# Editing a minibinder against a serine hydrolase-like protein

The target was a serine hydrolase-like protein from Thoracicalcarea, possibly just one domain of it: MHYLFNGFYRLAPVRTLQIKTYIRRMSTIREIEIPVPWGHIAGRESGPADGRPLLMLHGWLDNCGTYEAIQTHLPPTYRCVNIDLPGHGRSSHLPPGPMIGSAIALGTYVVRMVRDHYGWSRFSIMGHSMGSGVGVLYAACFPEDVASLTILDLVKFITRPVEQHPANAREAVLSYLEVQRKMTTNERPQYTYEALQQRLISVLGGDMDATAADALLARGARRNPDTGLYESTYDLRLRTRTFQSMDFVGWREFASRLRCRLLLVLAEQGGTWISAEEEEAEAIQTYRQAVPELRLERLPGGHHVHLTHPERVLPIINEFLTAEPDTAAVTAAAATGRSGL

The starting design was a 92-residue minibinder: GFEEIFNFLKKMFEDDDDFVPPMYSPDGYWDLKNLMKKIGDDKEKFAKMVDEIEKNADKDKEEIVKKLRKKFGLSYGEARQLLNFVKAYRKQ

Here is the predicted structure of the unmutated complex.
Amino acid sequence: MHYLFNGFYRLAPVRTLQIKTYIRRMSTIREIEIPVPWGHIAGRESGPADGRPLLMLHGWLDNCGTYEAIQTHLPPTYRCVNIDLPGHGRSSHLPPGPMIGSAIALGTYVVRMVRDHYGWSRFSIMGHSMGSGVGVLYAACFPEDVASLTILDLVKFITRPVEQHPANAREAVLSYLEVQRKMTTNERPQYTYEALQQRLISVLGGDMDATAADALLARGARRNPDTGLYESTYDLRLRTRTFQSMDFVGWREFASRLRCRLLLVLAEQGGTWISAEEEEAEAIQTYRQAVPELRLERLPGGHHVHLTHPERVLPIINEFLTAEPDTAAVTAAAATGRSGL
Amino acid sequence: GFEEIFNFLKKMFEDDDDFVPPMYSPDGYWDLKNLMKKIGDDKEKFAKMVDEIEKNADKDKEEIVKKLRKKFGLSYGEARQLLNFVKAYRKQ
């Protein structure tokens, strides 16, 4: 209501109609739970129920709070479904026992489950960091489903030369066993809330502040009733090394299959310490050759620039999303009242 | 300086806790963790690694990675992450 105050003052004579129209553009957040075989996928939804679907995917060990600064400011024609990926935030952990293997692969399966739950024939994806890796894999596997992909600050996920895959697999086994031992003790490190804030704020190369830290901690930490201190909420198996590595050629094959419009937003002080510069340039060229439209934006800020400086990102995202063409398939399906799948 | 980078990395892995700094993969986390195990408390060894990166800053990154692996016995992942981390730190 509050930032609308000036606009509504100027339009007071037509208050009722303009308020309803404006409220629809300033949609509220709704908590959601989507059933999956092992429990549920939690999240935050905004926008009209009949809006254009946008699935929002956070990064490794984050949660849907990463989008707190932008979700309600995305174009009012979009239905924004902002989820906690499996094992993150308020989403169910996997059943005890098995290795996760690959958080990105698991996230990709969950995108399909979410798409099926809502019956979407075509939707857009926004991914931050690891969540963009999920988006790329899904859009490569199901290019017919994805209208557009927005990548926030990760050109591509880590790849390894093939000769290193056996050593990486060895380390994945060992890291799982280390994490499994911690899980069997049922003890998680305990922190004061202020200590958690400082851990997030103090990250080298980040520009996190207390407000941004609080957005992540709202679903990333819980109070332990026995100690009165706080502990993490994520499934500890998410910390295990990826067993089945991908090399750059393998990644390039997936990326070459994209057919959506693509927005790539890179933070100048962001995640460059994960990828080599030459792989980054070749990855961008792969995207450019594959997609009908690539928009590349570089801007000042850290890895969470969309959370800490939404004003730098929102104009770019909103122009890209608003430019998405309407499709006759969506209109035809709504008009007939039948699934055209 | 180099001592600040070393102290930052040591502190990042000092406690074996479940609240790690924002990173975008478990593989990157494990590469840095394994690197710090190999260095231990040897600040001089770390300084030499950073010096090798700095004096070869204009060379191809795969060449630098090969030199780091040969000279310091690093895995590919460890050498690549160290290189990327030092370059990101210098951009700060």

The site mixed greasy patches with charged edges. A long binder loop lay across the target's Tyr191, Leu196 and Leu200 and reached toward Trp60. The binder's second helix faced Arg160, Arg239 and Arg241, and its last helix met Leu204 and Trp273. Below, Trp60, Leu61, Asp62 and all residues numbered above 100 are the target's; the rest are the binder's.

Every structure and binding outcome here came from prediction, and none was measured. Each variant was compared with the parent, the best design up to that point.

1. The first variant combined P22M and N84I. Loop residue Pro22 had rested on Leu200, and Asn84, in the last helix, had packed against Trp273 and hydrogen-bonded to its backbone. The variant ranked about the same, so the parent stayed. Met22 reached Leu204, while Ile84 only grazed Thr272 and Ile274. Either the hydrogen bond was dispensable or new packing offset its loss.

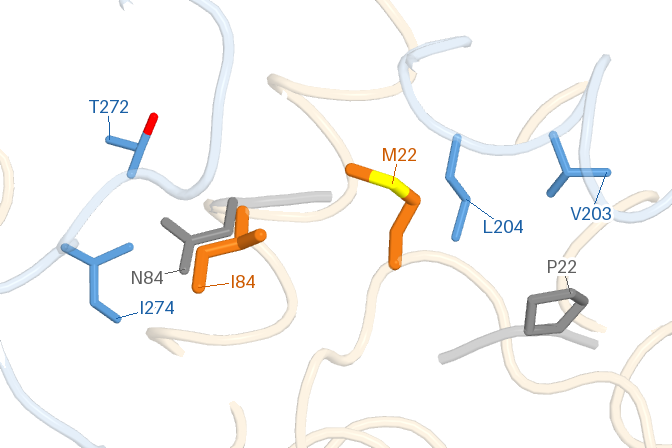
P22M and N84I near Leu204, Thr272 and Ile274, with the old binder laid onto the new pose; old side chains are gray, new ones orange and target residues blue. These views use one predicted model apiece and draw its polar contacts as dashes; only those that persist from model to model count as bonds in the text.

2. D31S and Y76F came next. Asp31, in the second helix, had formed salt bridges with Arg160 and Arg241, and Tyr76, in the last helix, had packed on Pro161 and Gln164. This variant ranked worse. Ser31 hardly reached the arginines, and Phe76 kept only Gln164. Losing a negative charge between positive ones was a plausible cause, though either edit could have contributed.

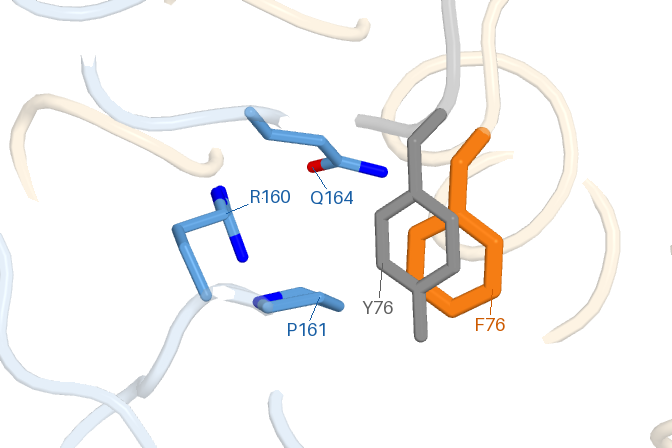
Y76F beside the target's Arg160, Pro161 and Gln164.

3. D31I replaced the same bridging aspartate, while Y89L changed a last-helix tyrosine with no steady target contact. The result was expected to be a weaker binder. Ile31 just brushed Arg160, and Leu89 skimmed Ser202 and Val203. A hydrocarbon side chain cannot pair with arginine, which again suggested that the charge mattered.

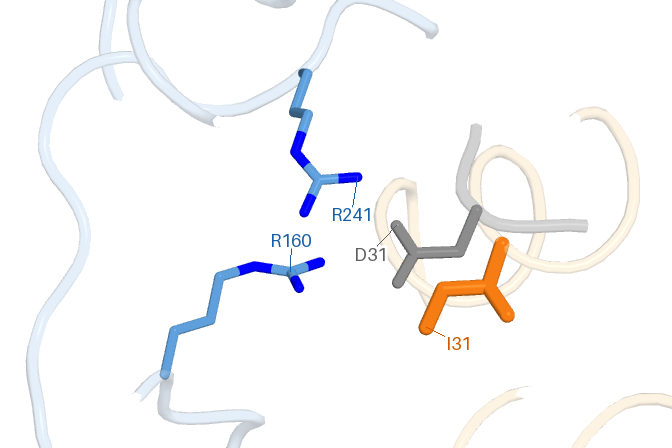
D31I with the target's Arg160 and Arg241.

4. Y29F and F85I were made together. In the second helix, Tyr29 had packed on Trp60 and hydrogen-bonded to Arg239; in the last, Phe85 had leaned on Leu204. The ranking was essentially unchanged, and the parent was kept. Phe29 packed on both of the tyrosine's partners, and Ile85 still met Leu204. Nonpolar contact seemed sufficient at these positions.

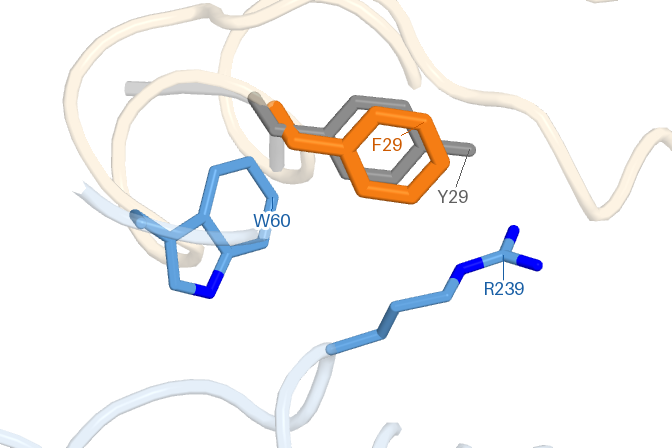
Y29F next to the target's Trp60 and Arg239.

5. D31Y and Y89W put large aromatics in place of the arginine-paired Asp31 and the unengaged Tyr89. The variant ranked worse. Its pose was too uncertain for contacts to be read. Added bulk may have interfered, but this was also another setback that involved removing Asp31, although always alongside a second edit.

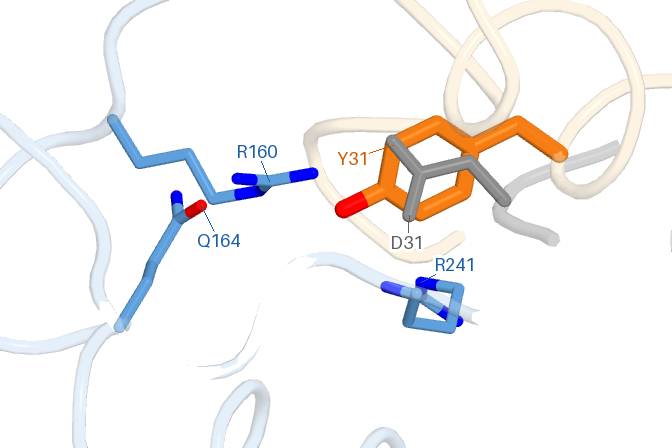
D31Y with the target's Arg160, Gln164 and Arg241.

6. D15V, in the long loop, and L32H, in the second helix, changed residues that had no steady hold on the target. The variant ranked level with the parent and was set aside. Val15 packed on Arg199, and His32 made no lasting contact. Nearby, Asp17 lost its bonds to Tyr191 and Arg199, so gains and losses may have cancelled.

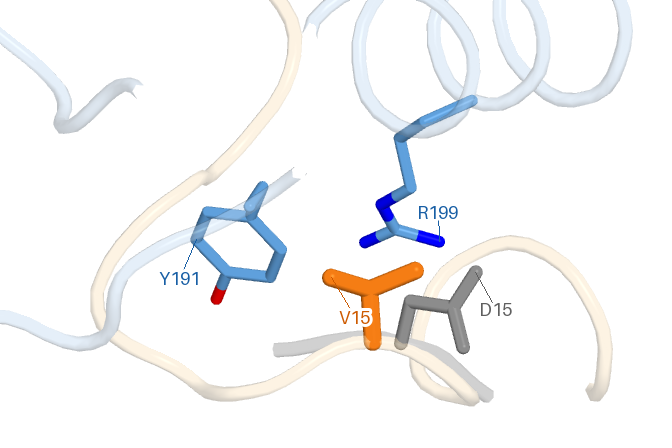
D15V near the target's Tyr191 and Arg199, with the old binder laid onto the new pose.

7. D18E lengthened a loop aspartate that had packed on Pro189 and Leu236 and made a backbone hydrogen bond with Tyr234. Predicted binding stayed about the same, leaving the parent in place. Glu18 kept those contacts and added a backbone bond with Tyr191. The position apparently had room for either acid.

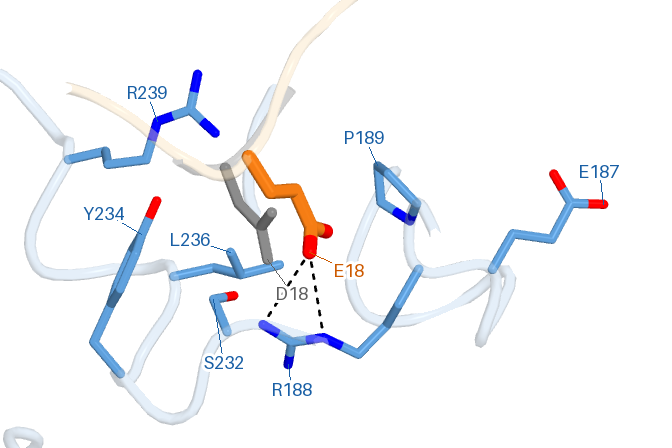
D18E among the target's Pro189, Tyr234, Leu236 and their neighbors.

8. P21Q was paired with R80Y. Pro21, in the loop, had touched Val203, and Arg80, in the last helix, had packed on Ala276. The variant ranked better and became the parent. Gln21 settled against the target's Leu61, while Tyr80 only lightly touched Arg160 and Glu279. Phe19 also gained packing on Arg199, and Tyr76 on Arg160. Removing a proline may have let the loop reseat, and removing a positive charge near Arg160 may have helped, but the two effects were not separated.

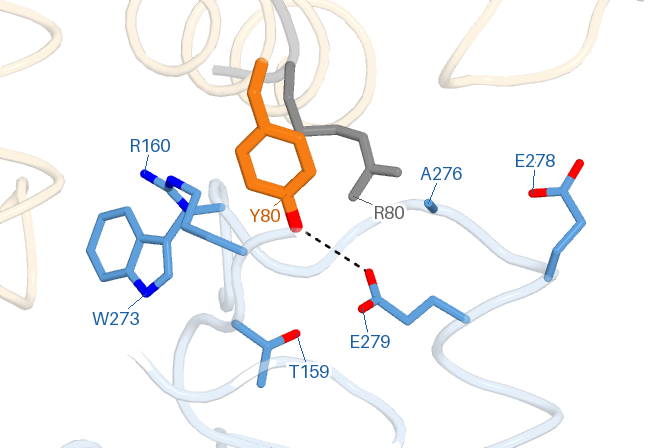
R80Y near the target's Arg160, Ala276 and Glu279.

9. F85L, on its own, swapped the ring resting on Leu204 for a branched side chain. The ranking hardly moved, and the edit was not kept. Leu85 touched both Leu204 and Trp273. Together with the earlier isoleucine, this suggested that the spot accepted several hydrophobic shapes.

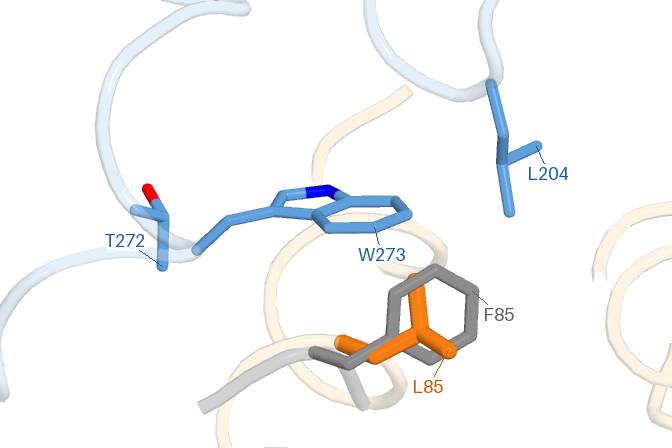
F85L with the target's Leu204, Thr272 and Trp273.

10. D27S and R69F followed. Asp27, in the second helix, had formed a salt bridge with Arg241 and hydrogen bonds to the side chain and backbone of Thr242. Arg69, in the fourth helix, had only grazed Gln164. This pair was expected to make a weaker binder. Ser27 scarcely reached Arg160 and Arg241, and Phe69 had no steady partner. Losing the aspartate's whole network was the likelier cause, since its salt bridge alone had vanished in variant 4 without evident cost.

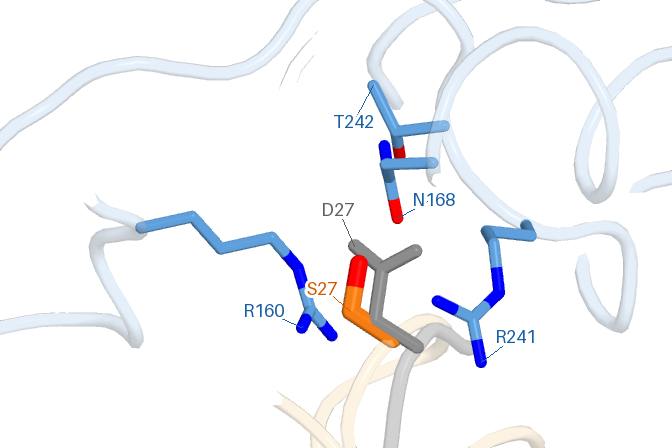
D27S beside the target's Arg160, Arg241 and Thr242.

11. K61T and Q81S shortened two helical side chains. The binder's Lys61, in the fourth helix, had packed on Ala276, and Gln81, in the last, had brushed Ile158 and Trp273. The variant was expected to be a stronger binder, and both edits were carried forward. Thr61 kept Ala276 and hydrogen-bonded to Glu278 through both side chain and backbone, while Ser81 barely met Arg160. Lys91 also gained a salt bridge with Glu277. A short hydroxyl side chain may have suited this acidic edge, though Q81S could share the credit.

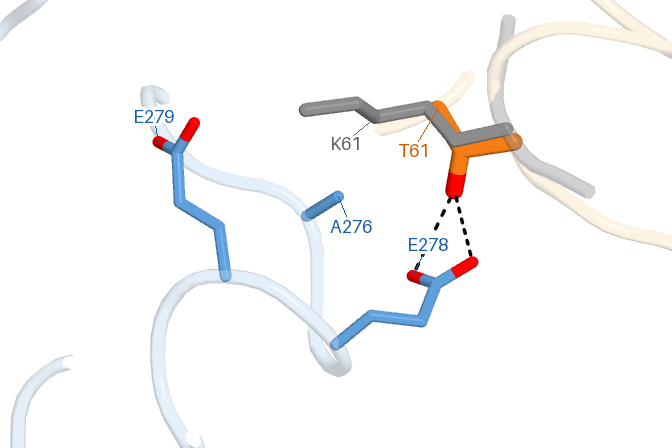
K61T against the target's Ala276, Glu278 and Glu279.

12. D15G removed a loop side chain that, in this parent, only just reached Arg199. The variant ranked about even, so the parent remained. Gly15 made no steady contact. With valine also tolerated earlier, the position appeared to contribute little.

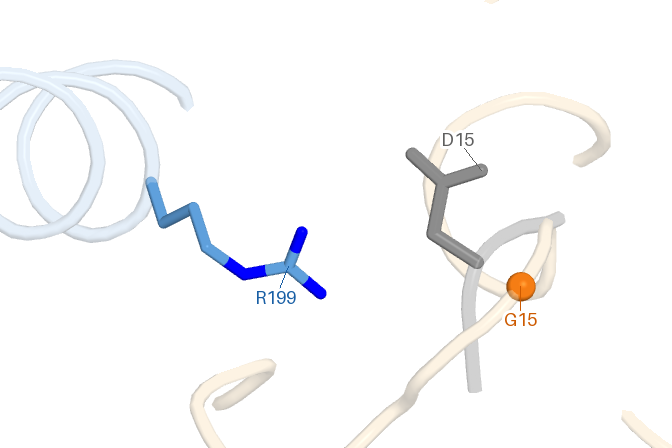
D15G near the target's Arg199.

13. F8K and S25P were tried together. Phe8, in the first helix, had packed on Val203 and Leu204, while loop residue Ser25 had lightly touched Trp60, Ile158 and Ile274. The variant ranked worse. Pro25 packed on both isoleucines, but Lys8 found no steady partner, and Met23 lost Trp273. A charged side chain was probably a poor cover for the greasy patch, although the proline could also have strained the loop.

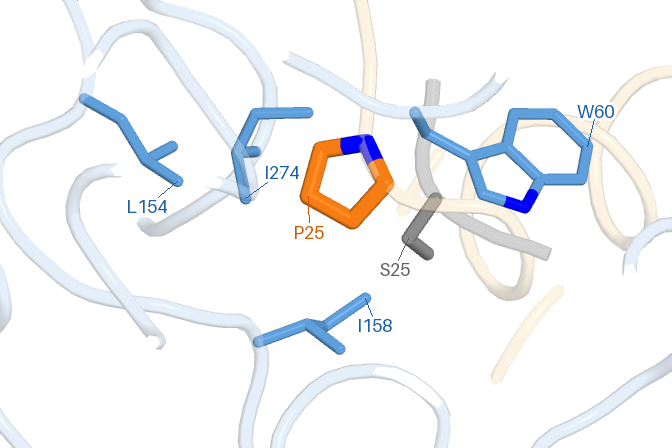
S25P among the target's Trp60, Ile158 and Ile274.

14. V20A trimmed a loop valine that had packed on Arg199 and Leu200. This single edit ranked better and gave the new parent. Ala20 made a backbone hydrogen bond with Arg239. Elsewhere, Asp16 packed on Lys182, Asp18 formed a salt bridge with it, and Tyr24 gained Thr272. The smaller side chain seemed to let the loop seat more favorably, repaying the packing it gave up.

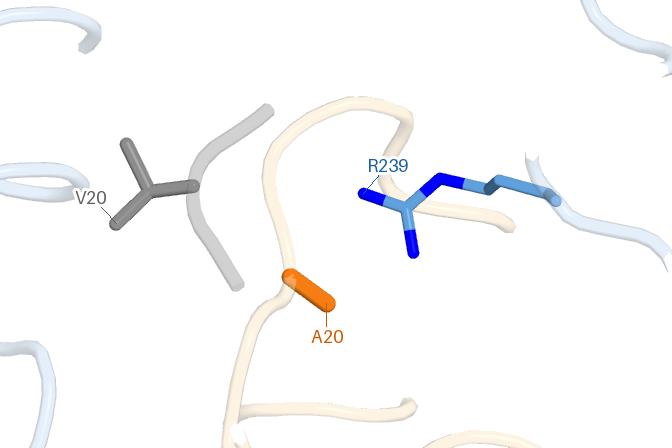
V20A beside the target's Arg239, with the old binder laid onto the new pose.

15. F19Y and Y24T altered two aromatics in the loop. Phe19 had nestled among Tyr191, Leu196, Arg199, Leu217 and Ser232, and Tyr24 had packed on Val203, Thr272, His303 and His304. The variant was expected to be a weaker binder. Tyr19 traded Tyr191 and Arg199 for Leu200 and Tyr234, while Thr24 lost Val203 and His304 but reached Ile274. An added hydroxyl in a largely nonpolar pocket, the loss of a ring, or both could have been responsible.

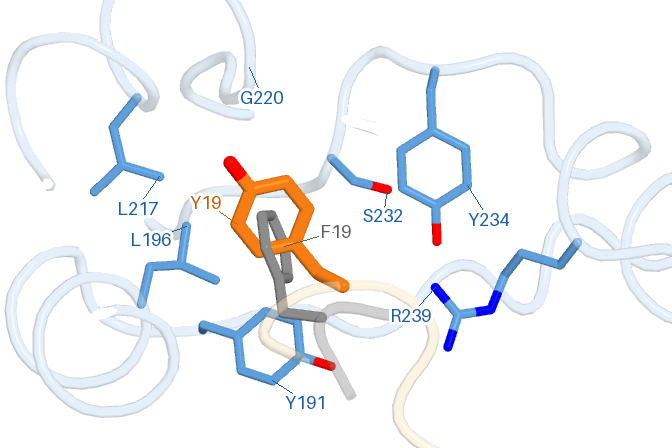
F19Y among the target's Tyr191, Leu196, Leu217, Ser232 and Tyr234.

16. P22M returned, now with M23F. In this parent's loop, Pro22 had barely touched Trp273, and Met23 had packed on Trp273 and Ile274. The combination ranked worse. Met22 found Val203, but Phe23 held only Trp273, and Asp18 lost its bridge to Lys182. P22M had been tolerated before, which cast suspicion on the stiffer ring at position 23, though both the parent and the accompanying edit differed.

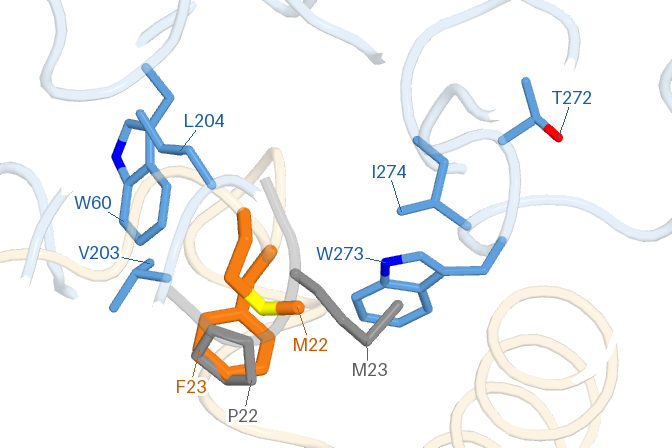
M23F and P22M near the target's Val203, Trp273 and Ile274.

17. F19Y was combined with Y76H. Phe19 had filled the pocket around Leu196 and Leu217, and Tyr76 had lain against Arg160, Pro161 and Gln164. This variant ranked worse than the parent. Tyr19 left the leucines, packing on Arg199 and making backbone bonds with Tyr234 and Arg239, while His76 kept only Pro161. Both variants carrying F19Y had displaced the ring and disturbed the neighboring aspartates, hinting that the pocket preferred phenylalanine, although the edit was never tested alone.

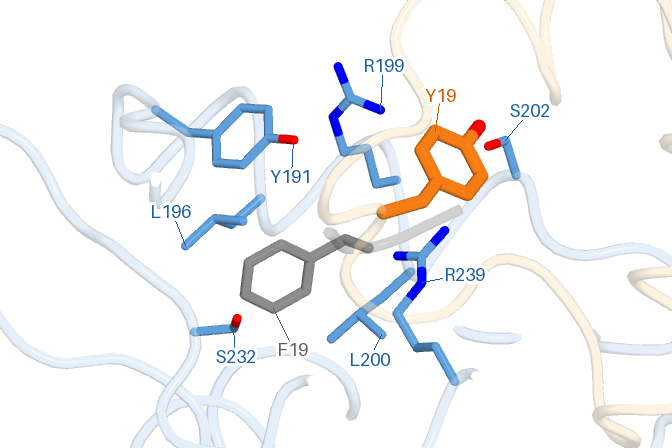
F19Y with the target's Tyr191, Leu196, Arg199 and Arg239.

The best design overall was variant 14, carrying V20A, P21Q, K61T, R80Y and Q81S. It ranked far better than the start, with a confidently predicted interface: GFEEIFNFLKKMFEDDDDFAQPMYSPDGYWDLKNLMKKIGDDKEKFAKMVDEIEKNADKDTEEIVKKLRKKFGLSYGEAYSLLNFVKAYRKQ

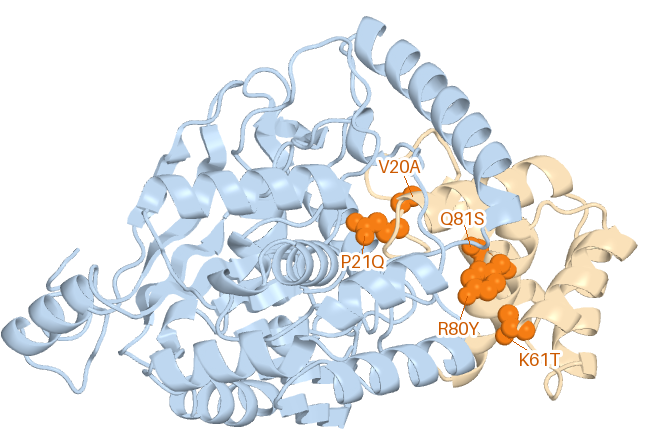
The final complex, with the target in pale blue, the binder in pale orange and side chains that differ from the start as orange spheres.

Against this target, the predictions favored aspartates at binder positions 27 and 31, facing Arg160, Arg241 and Thr242. They favored nonpolar packing from Phe19 in the Leu196 pocket, Phe8 on Val203 and Leu204, and Met23 on Trp273, with tyrosines kept at 24 and 76. Trp30 against Arg241 and the acidic loop near Lys182 and Arg199 also carried the modelled interface, though Trp30 was never edited.

The clearest predicted gain came from a small residue at position 20, the only improvement traced to one edit. Gln21 with Tyr80, and Thr61 with Ser81, were favored as pairs. Position 15 was permissive, 18 took either acid, 29 either phenylalanine or tyrosine, and 85 several hydrophobic side chains. With the caution that every setback involved two edits, the predictions argued against uncharged replacements at 27 and 31, a charge at 8, a hydroxyl at 19 and a ring at 23.